Substitutions in a minibinder against an ABC-type transport auxiliary lipoprotein

An exposed β-strand edge offers backbone hydrogen bonds, but a partner must compete with water for them while accommodating the charged and nonpolar side chains nearby. This was the problem posed by the target, an ABC-type transport auxiliary lipoprotein component domain-containing protein from Pseudomonadota.

Target sequence: MRHLLFPCLFLCLPLTACNTPNLGPQVSLNEKEFIDFSLDARTIEFKSTYSELTTNIYVNQLMQALENWARAHFKTTSSQGHALIEFDEVVGQDVLLEKKPGTLLTREQAGRLEGAIALKISIQNDRGFRQKYLEVRTNRSQTYPENATLLEKEKIWRSVINSILNALNSKLKEAMGD

Starting minibinder of 71 residues: ESLAKRYLKRFSDRYPAERERLPGGRYALIFTRESYYNSDDDDDDDDDDNYNYDYDRVVIYYYLDESEVAQ

Backbone model:
């Protein structure tokens, strides 16, 4: 039982909240850990085989995060050539889980939020010949309990998106980092 | 040092390498790596239908022609 003086807590919060990000989209973890990737090309094109008309909110949120990240971090550094960045095979879904009978039923998992992407990077020269092709596929998932609120599920989905972005950044750093 | 040797030096320790012949005397040097992760610490319940895996796959193609091995 907490019998704290809540009015004093409100006075402290304004001082700490002066520089605190609001509830809008948050990419602070991504900014701190992500690097820029230099492409051996003069021009860059972003393509998605995913339809913008989908009603799947999980796919839409994942694609928005991927596009924002990629546009911020892929740079061209050559006087010739063309880079094509493709997002393919996108997965965002809520999979209901089967309950296990006869076990302790406190905090059983009700579902799993799954995300996946294939990131494809092609570099070609001005003669139209492909010089390099890179494909990074990743999937991540996280379960949620039966009593998860909508807010808790949204937080879990954001965690899955961040895990995908971290995996892409890590694997691209291995594959492209000089 | 040729481009092929540089790529092999960089990736061979962690990425099995393959070579594919292409038309016109060219070839692709291909590096592939897969990683599977268990996303929870479920040691005794691996038979559970609710089991999940995280997965990464990286494939890198370098396309080489005669101009890239000149001299």
């Amino acid at each position: 039982m907490r019998h704290l003086l809540f009015p004093c807590l409100f006075l402290c919060l304004p001082l700490t909240a002066c520089n605190t990000p609001n509830l809008g989209p948050q990419v602070s973890l991504n900014e701190k850990e992500f690097i820029d990737f230099s492409l051996d090309a003069r021009t860059i094109e972003f393509k998605s085989t995913y339809s913008e008309l989908t009603t799947n909110i999980y796919v839409n949120q994942l694609m928005q995060a991927l596009e924002n990240w990629a546009r911020a971090h892929f740079k061209t550094t050559s006087s010739q050539g063309h880079a094509l960045i493709e997002f393919d095979e996108v997965v965002g879904q809520d999979v209901l889980l089967e309950k296990k009978p006869g076990t302790l039923l406190t905090r059983e998992q009700a579902g799993r939020l799954e995300g996946a992407i294939a990131l494809k990077i092609s570099i070609q020269n001005d003669r139209g010949f492909r010089q390099k092709y890179l494909e990074v596929r990743t999937n991540r998932s996280q379960t949620y309990p039966e009593n998860a609120t909508l807010l808790e599920k949204e937080k879990i989905w954001r965690s899955v998106i961040n895990s995908i972005l971290n995996a892409l950044n890590s694997k691209l750093k291995e594959a492209m980092g000089d | 040092e040729s481009l092929a040797k540089r790529y092999l030096k960089r990736f061979s320790d962690r990425y099995p390498a393959e070579r594919e012949r292409l038309p016109g005397g060219r070839y692709a040097l291909i590096f592939t790596r897969e990683s599977y992760y268990n996303s929870d610490d479920d040691d005794d319940d691996d038979d559970d239908d609710n089991y999940n895996y995280d997965y990464d796959r990286v494939v890198i193609y370098y396309y080489l022609d005669e101009s890239e091995v000149a001299q």

The structures and effects described here were model-based predictions, and none was tested experimentally. In the starting design, the binder's third strand paired with the target strand running from Gln131 to Ser141, and its first helix met target Glu174 and Ala175. Each mutant was made from, and compared with, the current lead, initially the starting design. Residues below belong to the binder unless assigned to the target.

1. The first mutant had glycine in place of Ile60, a third-strand residue that rested against target Ala175. For this substitution, predicted binding to the target was far lower, and it was discarded. Gly60 only grazed target Tyr133 and Leu134, and new contacts elsewhere, including Phe31 against target Leu134, did not compensate. Removing the side chain probably left a nonpolar gap and loosened the strand.

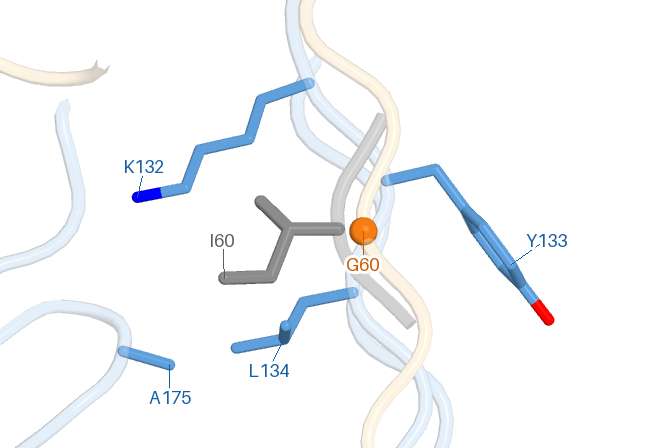
Glycine (orange) in place of Ile60 (gray), with target Lys132, Tyr133, Leu134 and Ala175 in blue. Each close-up shows one of several predicted models, with close polar atoms joined by dashes; the text counts only contacts that most of the models share.

2. This mutant combined glutamate in place of Tyr55 with glycine in place of Tyr62. The Tyr55 backbone had hydrogen-bonded to target Thr138, Asn139 and Arg140, while Tyr62 lay against target Lys132. Modelled binding after these substitutions was weaker, and neither was kept. Glu55 bonded only to target Asn139, Gly62 made no lasting contact, and neighbouring Tyr63 lost its backbone pairing with target Gln131. The strand end may have frayed, although the two effects could not be separated.

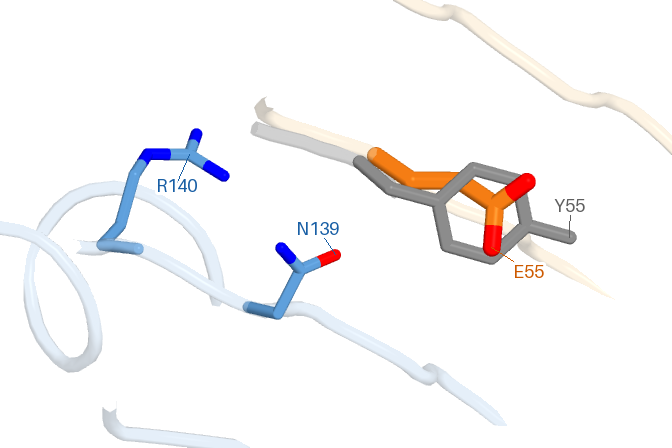
Glutamate in place of Tyr55, with target Asn139 and Arg140.

3. Glutamate was introduced in place of Asp49, a loop residue near the like charge of target Glu98. Predicted affinity showed no real departure from the current lead, which was retained. Glu49 had no persistent target contact, so any repulsion relieved was probably minor.

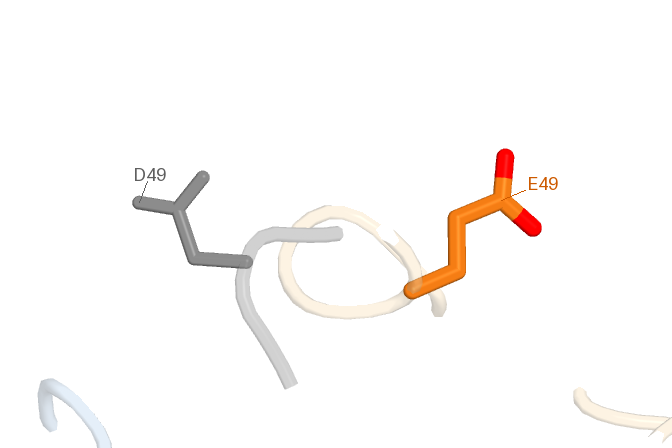
Glutamate in place of Asp49, with the earlier binder superposed on the new pose and no target residue near enough to draw.

4. The next mutant carried glutamine in place of Arg14 and tyrosine in place of Val59. Arg14, in the first helix, had formed a salt bridge with target Glu174, and Val59 had paired with the backbone of target Glu135. For these substitutions, computed binding held about steady, and neither was adopted. Gln14 scarcely reached its former partner, while Tyr59 kept the pairing and also leaned on target Glu135. Either both changes mattered little, or a gain offset a loss.

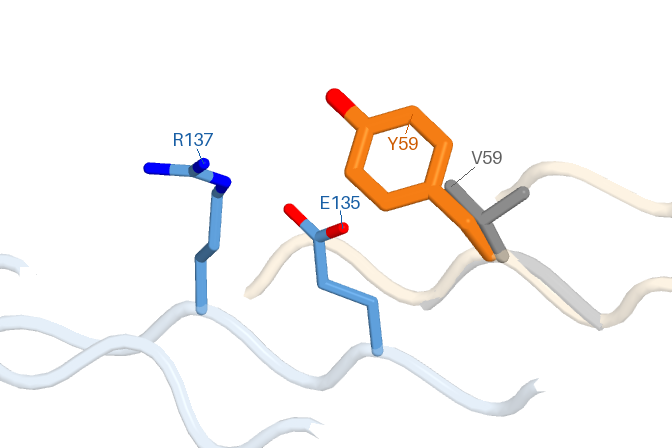
Tyrosine in place of Val59, with target Glu135 and Arg137.

5. Glutamate in place of Tyr51 was combined with phenylalanine in place of Tyr62. Loop residue Tyr51 had brushed target Arg112, and Tyr62 had rested on target Lys132. Binding after these substitutions was predicted to be stronger, and this mutant became the current lead. Both new residues kept the old contacts, Tyr37 gained a hydrogen bond to target Lys171, and Asp49 no longer lay near target Glu98. An acid near arginine, or a less polar ring against lysine's aliphatic stem, may have helped, but neither was examined alone.

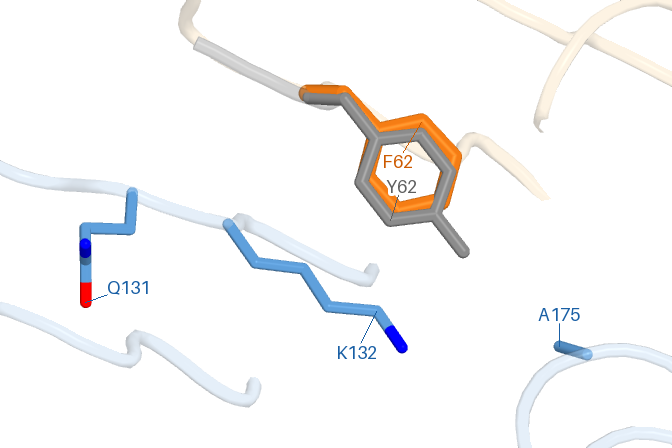
Phenylalanine in place of Tyr62, with target Gln131, Lys132 and Ala175.

6. Isoleucine was put in place of Tyr61, which lay against target Tyr133 and paired with its backbone. Predicted affinity improved over the current lead, and the substitution was carried forward. Ile61 preserved both interactions, and Tyr63 gained a hydrogen bond to target Arg130. The contacts at position 61 did not explain the gain, though a β-branched side chain may have steadied the strand.

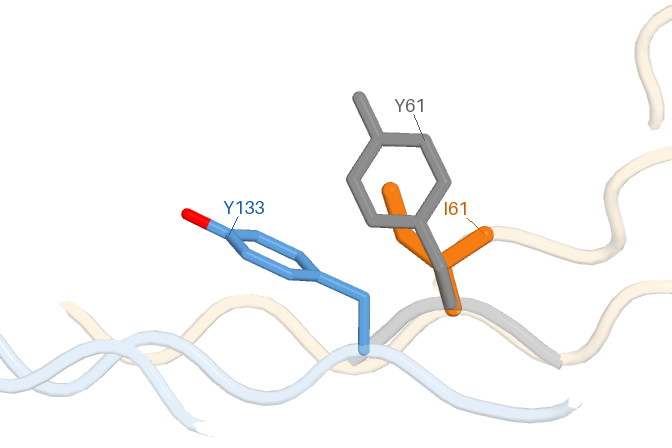
Isoleucine in place of Tyr61, beside target Tyr133.

7. This mutant had glycine in place of Asp49, which by now made no lasting target contact. For glycine here, expected binding was essentially level, and aspartate was kept. Gly49 likewise stayed clear of the target, suggesting a peripheral position, although Val58 lost its contact with target Val136.

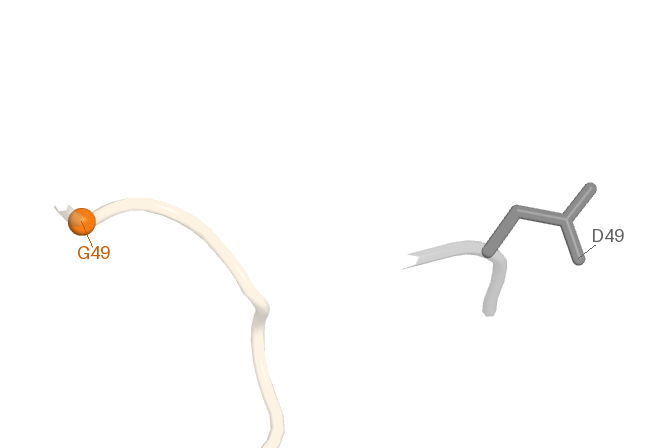
Glycine in place of Asp49, with the earlier binder overlaid on the new pose and no target residue within drawing range.

8. Isoleucine was examined in place of Val59, the backbone partner of target Glu135. Modelled binding after this substitution was about the same, and valine stayed. Ile59 kept the pairing and added side-chain contact with that glutamate. As with tyrosine earlier, the extra contact brought no evident benefit, so this position probably contributed mainly through its backbone.

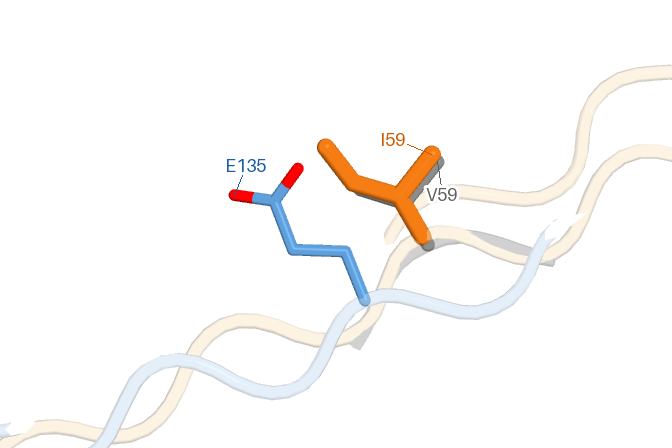
Isoleucine in place of Val59, beside target Glu135.

9. Lysine was introduced in place of Arg57, which formed a salt bridge with target Glu135 and met target Arg137 through backbone pairing and packing. Computed affinity did not depart appreciably from the current lead, which stood. Lys57 lost the salt bridge but kept the other interactions, suggesting that this ion pair added little.

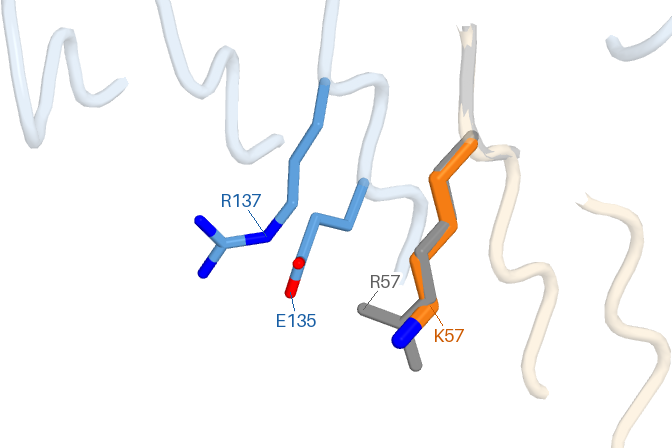
Lysine in place of Arg57, with target Glu135 and Arg137.

10. The next mutant had valine in place of Ile60, the strand residue seated against target Ala175. For valine, predicted binding was lower, and isoleucine was retained. Val60 made only glancing contact with target Lys132, Tyr133, Leu134 and Ala175. Valine suits a strand well but has one carbon fewer, so this result and the larger loss with glycine both pointed to a need to fill this space.

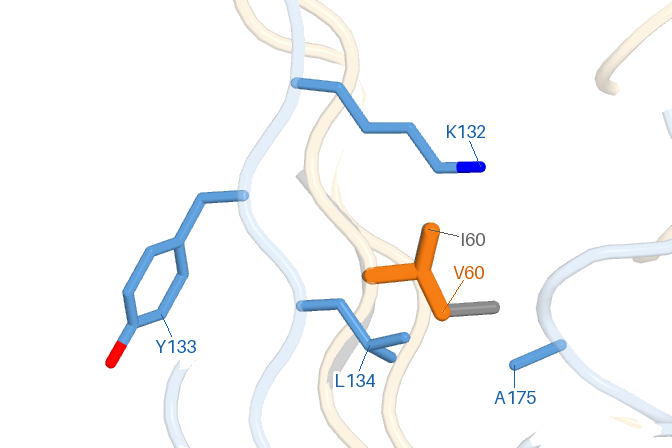
Valine in place of Ile60, with target Lys132, Tyr133, Leu134 and Ala175.

11. Phenylalanine was put in place of Tyr63, which hydrogen-bonded to target Arg130, lay along target Arg130 to Lys132, and paired with the backbone of target Gln131. Binding after this substitution was computed to be much the same, and tyrosine stayed. Phe63 kept everything except the hydrogen bond to the arginine. That bond therefore seemed dispensable, and an unlikely explanation for the gain in mutant 6.

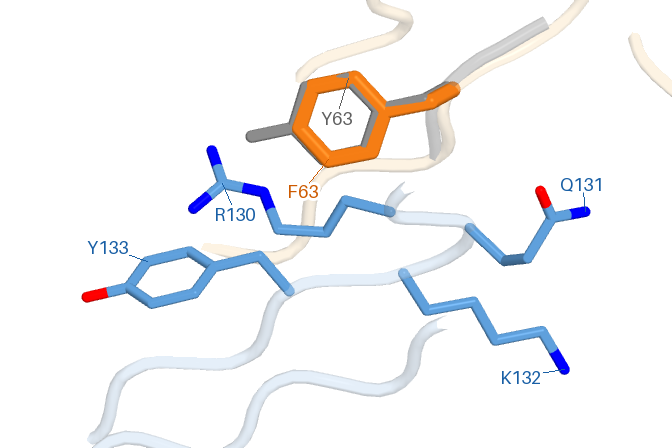
Phenylalanine in place of Tyr63, with target Arg130, Gln131, Lys132 and Tyr133.

12. This mutant carried threonine in place of Glu51, which lightly touched target Arg112. Predicted affinity remained close to that of the current lead, and glutamate was kept. Thr51 had no sustained target contact. A negative charge here was thus probably unnecessary for the gain in mutant 5, although removal of Tyr51 could still have contributed.

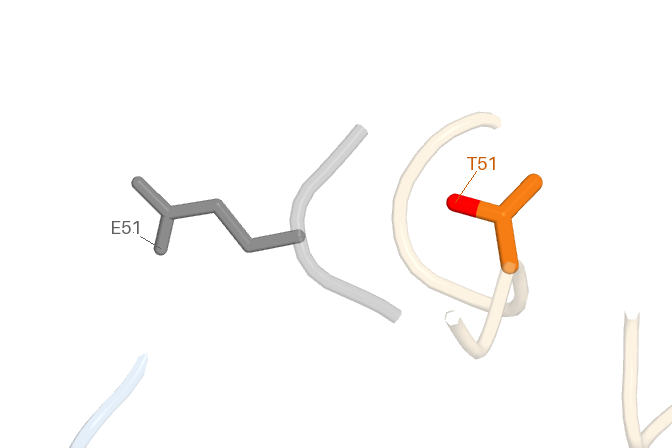
Threonine in place of Glu51, with the earlier binder superposed on the new pose and no target residue close enough to show.

13. Aspartate was examined in place of Asn52, a loop residue hydrogen-bonded to target Arg112. For aspartate, modelled binding was roughly steady, and the substitution was not adopted. Asp52 lay against the arginine without a hydrogen bond or salt bridge, suggesting that a nearby opposite charge was not sufficient to help.

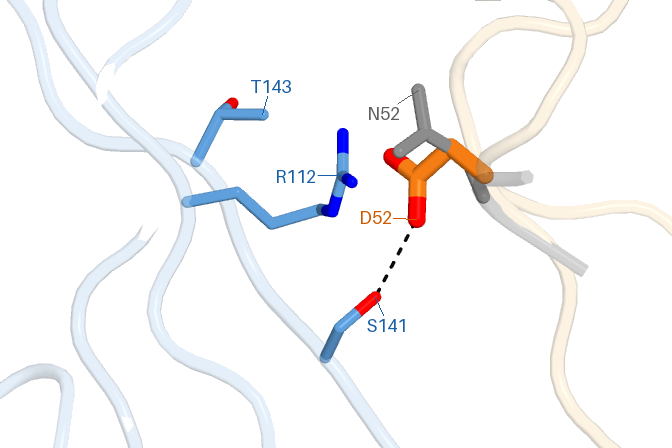
Aspartate in place of Asn52, with target Arg112, Ser141 and Thr143.

14. Methionine was introduced in place of Phe11, which extended from the first helix onto target Ala175. Predicted binding after this substitution was weaker, and phenylalanine was retained. Met11 only skimmed the alanine. A slender, flexible chain probably covered this nonpolar spot less well than a broad, rigid ring.

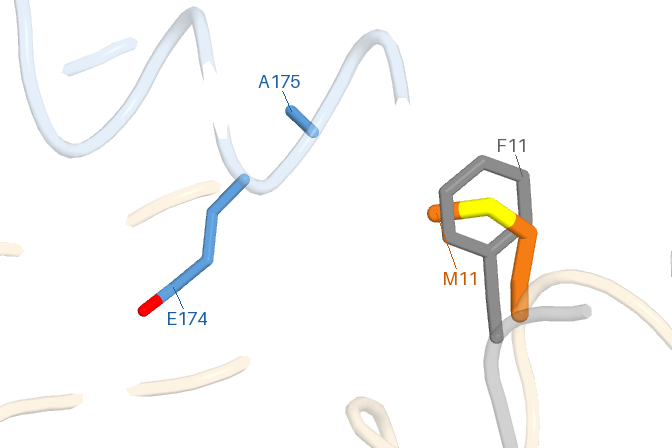
Methionine in place of Phe11, with target Glu174 and Ala175.

15. The next mutant had leucine in place of Asp56, a strand residue that hydrogen-bonded to target Thr138, formed a salt bridge with target Arg140 and touched target Lys171. Computed affinity declined from the current lead, and aspartate was kept. The binder adopted a different pose, with Leu56 against target Glu174 and Ala175. The carboxylate had probably helped to position the strand through polar interactions that leucine could not supply.

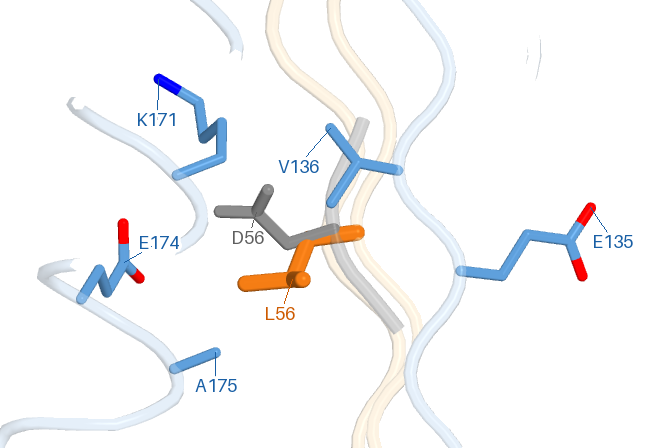
Leucine in place of Asp56, with the earlier binder overlaid on the new pose and target Glu135, Val136, Lys171, Glu174 and Ala175 drawn.

16. Alanine was put in place of Asp45, a loop residue without a stable target contact. For alanine, expected binding was about level, and the current lead stood. Ala45 also found no partner, consistent with a position outside the interface.

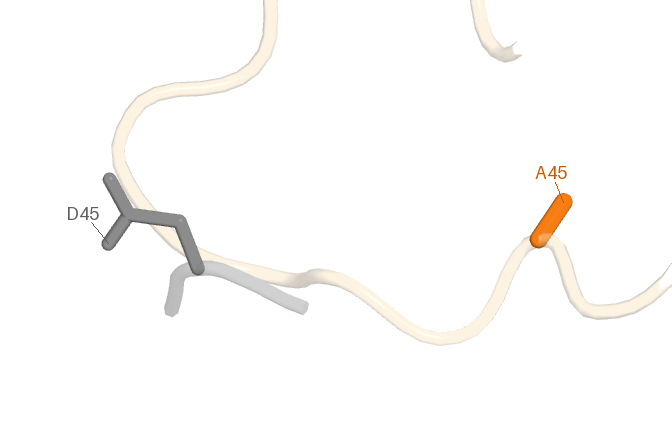
Alanine in place of Asp45, with the earlier binder superposed on the new pose and no target residue in drawing range.

17. This mutant carried phenylalanine in place of Tyr53, a loop residue that grazed target Asn139. Binding after this substitution was predicted to be about the same, and tyrosine stayed. Phe53 made the same marginal contact, so the hydroxyl apparently contributed little.

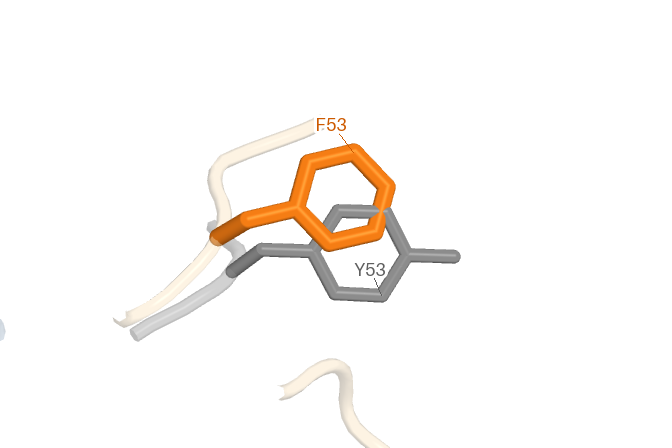
Phenylalanine in place of Tyr53, with no target residue near enough to draw.

The best design overall was mutant 6, with glutamate in place of Tyr51, isoleucine in place of Tyr61 and phenylalanine in place of Tyr62. It was predicted to bind better than the starting design, and its interface was modelled with confidence.

Final sequence: ESLAKRYLKRFSDRYPAERERLPGGRYALIFTRESYYNSDDDDDDDDDDNENYDYDRVVIIFYLDESEVAQ

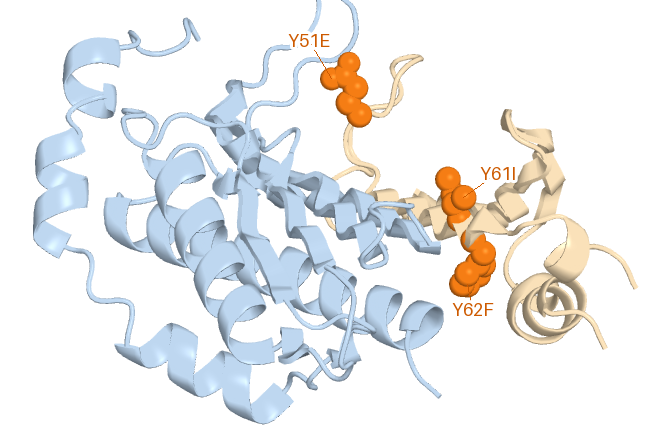
The final complex, with the target in pale blue, the binder in pale orange and the side chains that differ from the start as orange spheres.

The predictions favoured a binder strand whose positions 55, 57, 59, 61 and 63 paired with the backbone of target Asn139, Arg137, Glu135, Tyr133 and Gln131, respectively. They also favoured substantial nonpolar side chains around target Ala175, supplied by Ile60 and Phe11, and aspartate at position 56 facing target Thr138 and Arg140. Isoleucine was preferred to tyrosine at position 61. The best design kept an aromatic ring at position 62 against target Lys132, although its contribution was never isolated.

Changes at loop positions 45, 49, 52 and 53, extra bulk at 59, and loss of the side-chain salt bridge at 57 or hydrogen bond at 63 made little predicted difference. The changes to avoid, according to the models, were a smaller residue at 60, methionine at 11, leucine at 56, and the combination of glutamate at 55 with glycine at 62.